Designing a minibinder against DHX8

A phenylalanine in a loop is the most distinctive residue of this site on the ATP-dependent RNA helicase DHX8 from the Colletotrichum graminicola species complex. Tyrosines and an arginine-rich loop lie alongside it. All structures here are models, and every gain or loss in binding is computed rather than measured.

Target, possibly a single domain of the protein: MSTSASGQNDNEGHRPPTPFRQIRARFDEESITVYQAYNSAIAAAAVEAQRLDASPGFKVTRMTWIKPSWAWMMYRAGYSFKDPGRERILALKMRHGDFVDLLRKGVVARRGNESRDGRGVRIQWDPERDVRLGRLQRRSIQIGTPPRYLELKRVLEERPGVGDGELIDLGLLPAEKEFEVPKDVEELLEMNLSERPYD

Starting binder, 79 residues: DVDVKKLTAEQRAELLTDAKVGLAAVEAMLDSGKPLSYSEKRAMMKIFMTMQQLIDHGDASPEDKQIKRRLVGRFLAKL

The predicted pose of the binder on its target:
Amino acid sequence: MSTSASGQNDNEGHRPPTPFRQIRARFDEESITVYQAYNSAIAAAAVEAQRLDASPGFKVTRMTWIKPSWAWMMYRAGYSFKDPGRERILALKMRHGDFVDLLRKGVVARRGNESRDGRGVRIQWDPERDVRLGRLQRRSIQIGTPPRYLELKRVLEERPGVGDGELIDLGLLPAEKEFEVPKDVEELLEMNLSERPYD
Amino acid sequence: DVDVKKLTAEQRAELLTDAKVGLAAVEAMLDSGKPLSYSEKRAMMKIFMTMQQLIDHGDASPEDKQIKRRLVGRFLAKL
């Protein structure tokens, strides 16, 4: 059986070549910077928590889109002048291995082939932009990640006895440690009203 | 918010005319030297994004593209 339609006639139903795909980013030896846009309430909570995945965004059921291209992110957000609620841009540093691991889970989005459950990592190739909003010939990557809450909920439902340590190892719960503040801040925030639970 | 790809050619031509008038208004406001309010910046960005969609779709002239690029540059310098 010959399904050689891809090689037989380039003139009928003319299809342009796939634009060049490239991941461009600011990075150093340890980390890559990626960007995420979201509304002011989510931005304020993320700054307060100092971690996106530990904030009220945990309650969001929608897919989260991150991008390594600064100019593409600014185009997407309209330099923060697009929406009345004002979109904010969060810059996140990821270890190289974590970024690559995320990409390994990715499935390239195809036109008209949308998943309804929003699970899994989706890859979308959009036109790259210059700083004046102009389209470049190459494509820029968008990475859609599912809400971590849905993944955590599934695991807890299937394995109700799972411990926090294992959830941290699975990447479903962030590892946290004490952030020490100066004593005057502890007093200002009334953190000194009870004793630490040590012996 | 306008998806240019869903418009007819006649609708895109009308939108292009409106966007060009908008760019002229943007240029006049920038030439005035007055500080720009937040709502004015939003209105300018909307005009830039509309024109950029028309450029991407192939409806705008090379001259329109150059005007848009120049005005976006001036807008960014004022931020």

In the starting model, the target's F81 is surrounded by the binder's Y38, K41, R42 and M45 from helix 2, F75 from helix 3, and the terminal L79. The binder's D56, K68 and R69 make polar contacts with the target loop running from R129 to R135. All mutations are in the binder, each made on the working design, the best one so far.

Mutant 1. Assessed R42→V + D56→S + R69→N; the binder is predicted to fall far short of the working design. R42 lies against the target's F81 and P84, D56 forms salt bridges with its R129 and R135, and R69 pairs with its D130. The mutant cannot be placed reliably on the target. Losing the charge pairs is a plausible cause, though the three mutations cannot be separated.

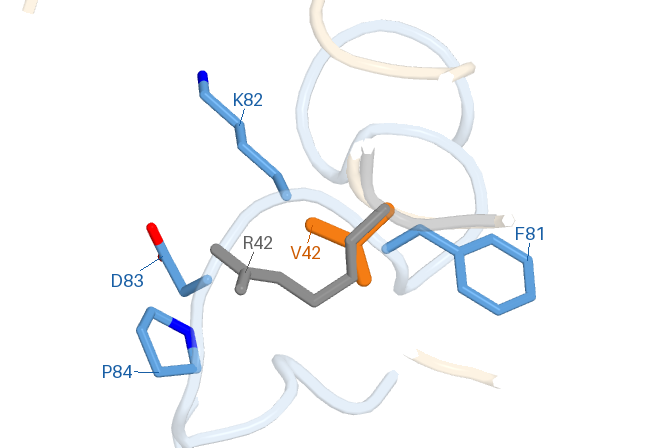
R42→V, overlaid on the earlier pose near the target's F81 and P84, with the old side chain gray, the new one orange and target residues blue. In every panel, a dashed line is a polar contact in that particular model; some don't hold up in repeat predictions, and the text doesn't count them.

Mutant 2. Predicted binding strength for D56→E + V72→T + G73→Y is far lower than for the working design. Glutamate keeps the charge at 56 but holds it farther out. In helix 3, threonine adds a hydroxyl where V72 rests on the target's R132, and tyrosine adds bulk where G73 only grazes it. No dependable pose emerges to show which matters.

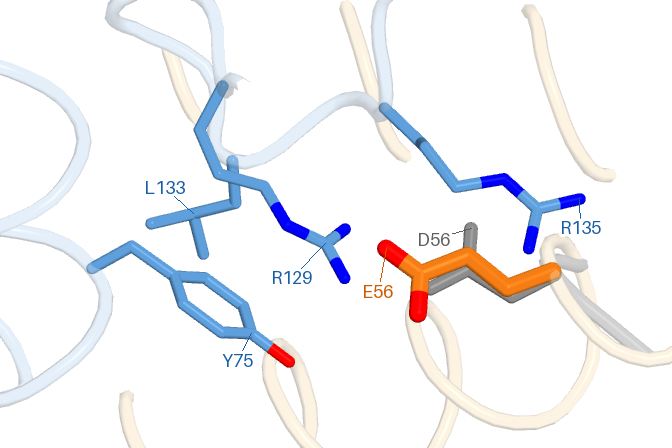
D56→E, overlaid on the earlier pose near the target's R129 and R135.

Mutant 3. With R42→F + L76→T, the binder is expected to bind much less avidly. Phenylalanine replaces a flexible, charged chain beside the target's F81 with a rigid ring. Threonine is shorter and more polar than L76, which sits against the target's Y79. Either could spoil the packing, but the binding mode is uncertain.

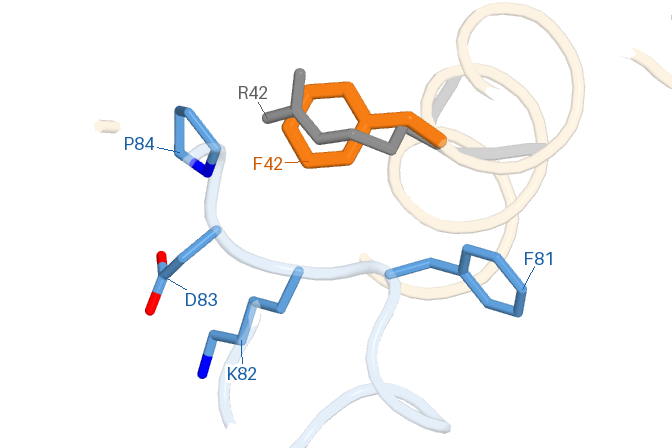
R42→F, overlaid on the earlier pose near the target's F81 and P84.

Mutant 4. The M49→Y + D56→Q + L76→A mutant's computed affinity drops sharply, and its pose is unresolved. Tyrosine may crowd the target's Y75, which M49 contacts from helix 2. Glutamine cannot form the salt bridges of D56, and alanine gives up most of the surface that L76 offers the target's Y79.

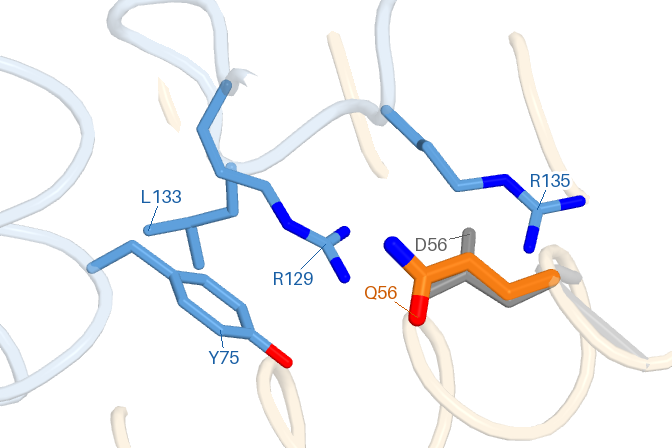
D56→Q, overlaid on the earlier pose near the target's R129 and R135.

Mutant 5. Assessed R42→K + L79→Q; the binder greatly underperforms the working design in prediction. Both original residues touch the target's F81. Lysine keeps the charge at 42 but lacks arginine's flat guanidinium group, while glutamine makes a hydrophobic contact polar. Without a trustworthy pose, both remain suspects.

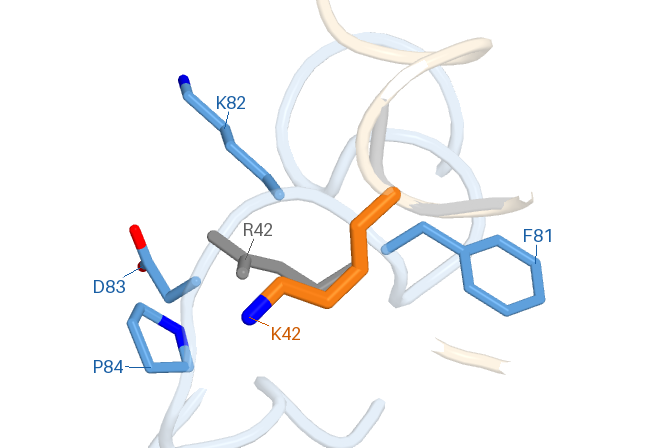
R42→K, overlaid on the earlier pose near the target's F81 and P84.

Mutant 6. Modelled binding strength for R42→I is far below that of the working design. This mutation alone is enough to leave the binder without a well-defined placement. A short, branched side chain probably cannot follow arginine along the target's F81 and P84. The failures carrying valine, phenylalanine and lysine fit a need for arginine itself, although they include other mutations.

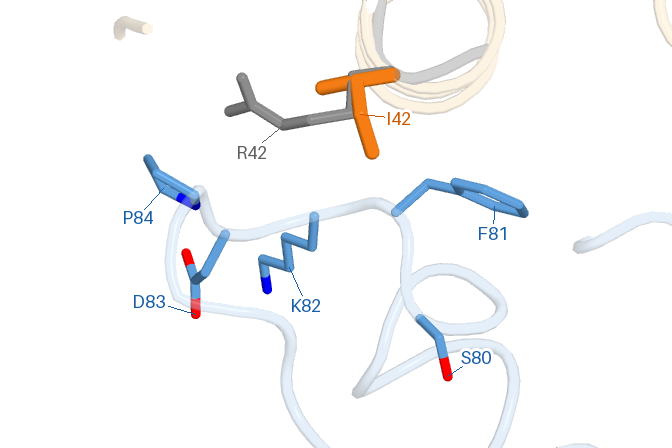
R42→I, overlaid on the earlier pose near the target loop from S80 to P84.

Mutant 7. With F48→L + R69→L, the binder may well bind less avidly, by a clear but smaller predicted margin than the preceding mutants. F48 in helix 2 only brushes the target's L133. Leucine at 69 removes a like-charge approach to the target's R132, but also the salt bridge to D130. That may be a poor trade, though the pose is doubtful and F48→L could contribute.

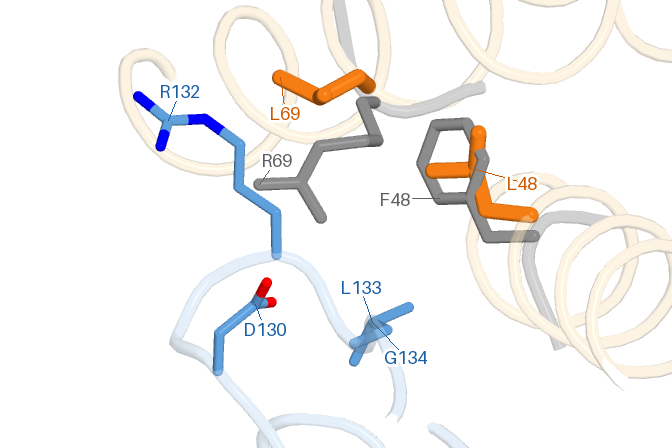
R69→L and F48→L near the target's D130, R132 and L133.

Mutant 8. The K41→D + Q52→N mutant's predicted affinity decreases steeply. In helix 2, K41 rests on the target's F81 and Q52 on its L133. Both replacements are shorter and less suited to a helix, and aspartate reverses a charge. Lost reach is a reasonable guess, but the model settles on no convincing arrangement.

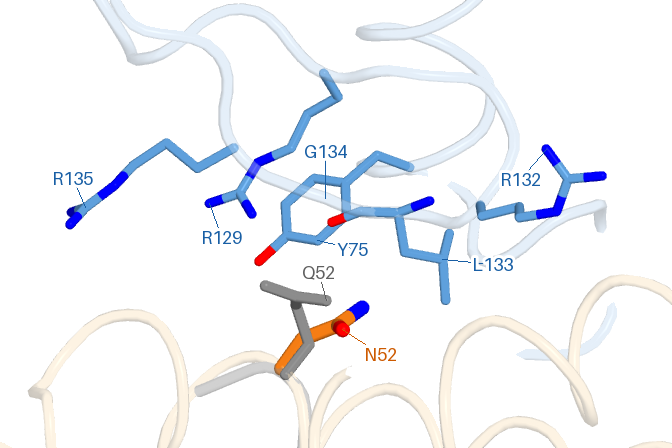
Q52→N, overlaid on the earlier pose near the target's R132, L133 and G134.

Mutant 9. Assessed K5→E + M49→L; the binder is predicted to outperform the working design. Position 5, in the N-terminal loop, makes no lasting target contact with either side chain. L49 keeps methionine's contact with the target's Y75 and also meets K82. The less flexible leucine may fit this spot better, although the charge reversal at 5 could also help. Both mutations enter the working design.

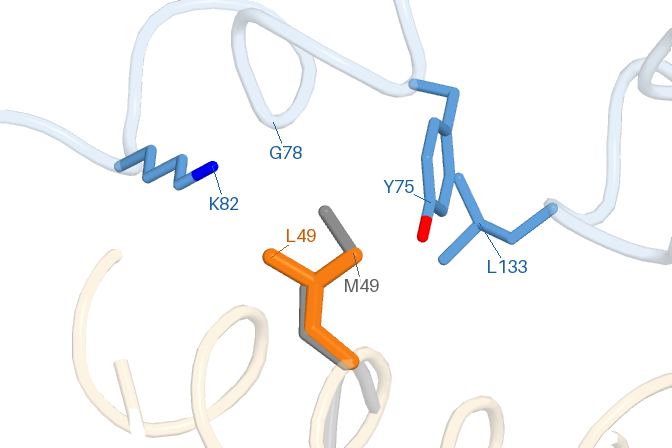
M49→L near the target's Y75 and K82, with the old binder overlaid on the new pose.

Mutant 10. Computed binding strength for M45→I + I55→M + R69→K is far lower than for the working design. M45 lies across the target's G78, Y79 and F81, a fit that branched isoleucine may not reproduce. Lysine could still pair with the target's D130, but with different geometry. I55 has no regular target contact. The pose is too uncertain to assign the loss.

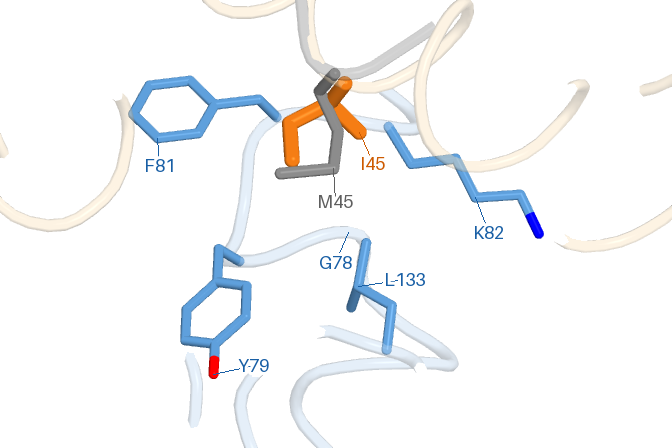
M45→I near the target's G78, Y79 and F81.

Mutant 11. With L76→F, the binder may well bind more avidly, as the prediction clearly improves. Like leucine, the ring contacts the target's Y79, and it also reaches I168. The binder's R69 gains a hydrogen bond to the backbone of the target's R132. The gain belongs to this one mutation and may reflect fuller hydrophobic contact in this setting. F76 joins the working design.

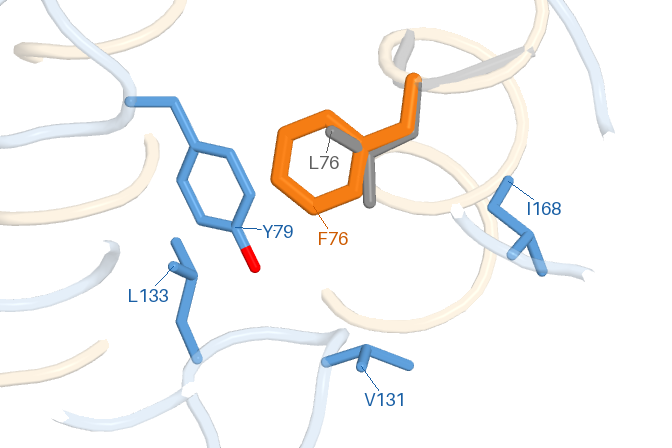
L76→F near the target's Y79 and I168, with the old binder overlaid on the new pose.

Mutant 12. The D1→N + M45→S + D56→S mutant's expected affinity falls a long way, and no reliable complex forms in the model. D1 hardly meets the target's K82. The likelier causes are the serines, which remove M45's packing beside the target's F81 and D56's charge beside its R129 and R135.

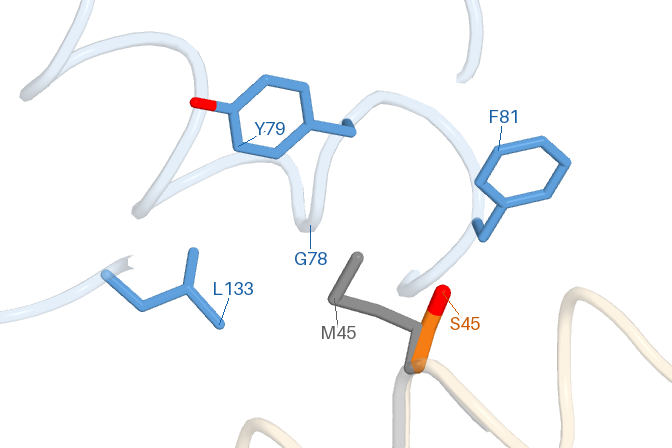
M45→S, overlaid on the earlier pose near the target's G78, Y79 and F81.

Mutant 13. Assessed T50→I; the binder is predicted to perform far worse than the working design. Neither side chain at this helix 2 position holds a contact with the target, so the contacts do not explain the loss. An effect on the binder's own fold is possible.

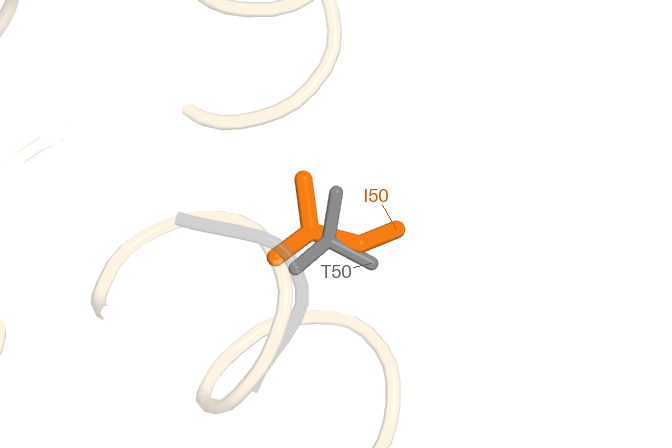
T50→I, with no target residue near enough to be drawn.

Mutant 14. Predicted binding strength for M29→Q + F76→L + A77→Q is far higher than for the working design. Position 29, in helix 1, stays clear of the target. The restored L76 keeps the target's Y79 and meets L167 in place of I168. Q77 skims the target's L167, where alanine skimmed G165, and the binder's L79 now also touches Y79.

The end of helix 3 may be seated better. Since leucine alone does less well than phenylalanine at 76, the gain presumably depends on one or both glutamines. All three mutations are carried forward.

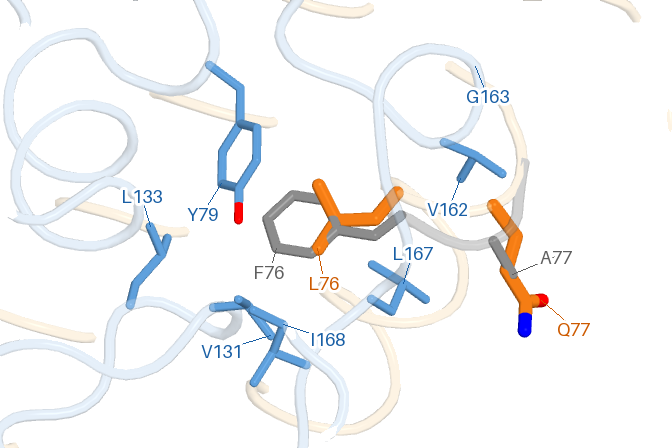
F76→L and A77→Q near the target's Y79, L167 and I168.

Mutant 15. With R42→V + Q77→D + L79→M, the binder is expected to bind far less avidly, and its placement becomes unreliable. In the working design, R42 both lies on the target's F81 and P84 and hydrogen-bonds to the backbone of F81 and K82, which a valine side chain cannot do. Aspartate puts a charge near the target's L167, and methionine may disturb L79's fit against Y79, F81 and G161. Mutant 6 suggests that losing R42 could suffice.

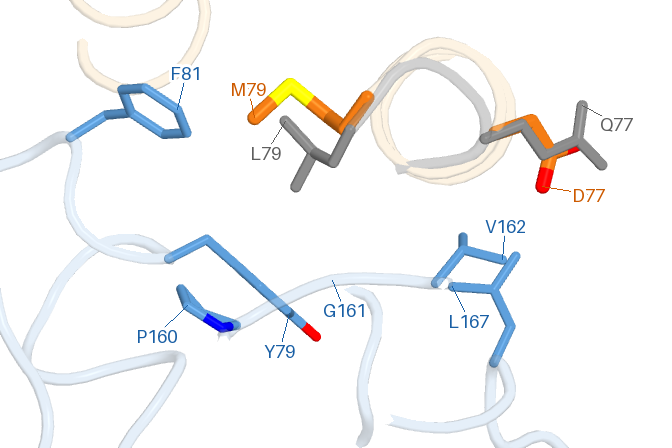
L79→M and Q77→D, overlaid on the earlier pose near the target's Y79, F81, G161 and L167.

The best design overall is mutant 14, which differs from the start by K5→E + M29→Q + M49→L + A77→Q. Its interface is modelled with confidence, and its predicted binding is far stronger than the starting binder's.

Final binder: DVDVEKLTAEQRAELLTDAKVGLAAVEAQLDSGKPLSYSEKRAMMKIFLTMQQLIDHGDASPEDKQIKRRLVGRFLQKL

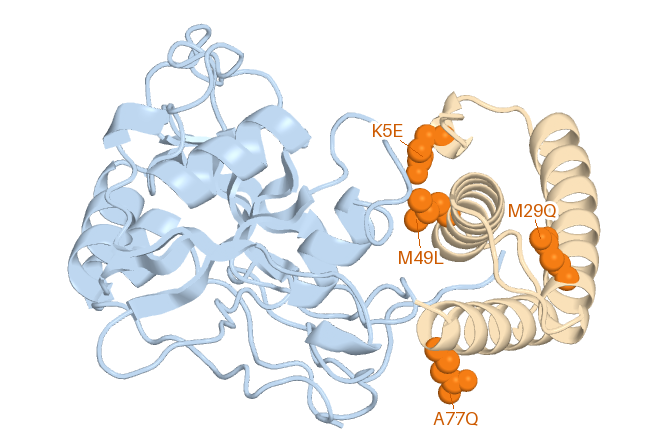
The final complex, with the target pale blue, the binder pale orange and side chains that differ from the start as orange spheres.

The predictions favor a binder that encloses the target's F81 with Y38, K41, R42, M45, F75 and L79. Arginine at 42 has the most direct support, probably because it combines long-reaching packing with hydrogen bonds to the target backbone. They also favor leucine at 49 against the target's Y75 and K82, and a large hydrophobic residue at 76 against its Y79: phenylalanine, or leucine accompanied by Q29 and Q77.

Along the target's arginine-rich loop, the favored design keeps aspartate at 56 for R129 and arginine at 69 for D130. The binder's K68 and R69 hydrogen-bond to the backbone of the target's R132, while Q52 and V72 cover its L133.

The predictions argue against shortening the side chains around the target's F81, putting small residues at 76, or disturbing the charge pairs, though most of this evidence comes from combined mutations. Even conservative swaps appear in losing mutants, and T50→I shows that a position without target contacts is not necessarily free to change.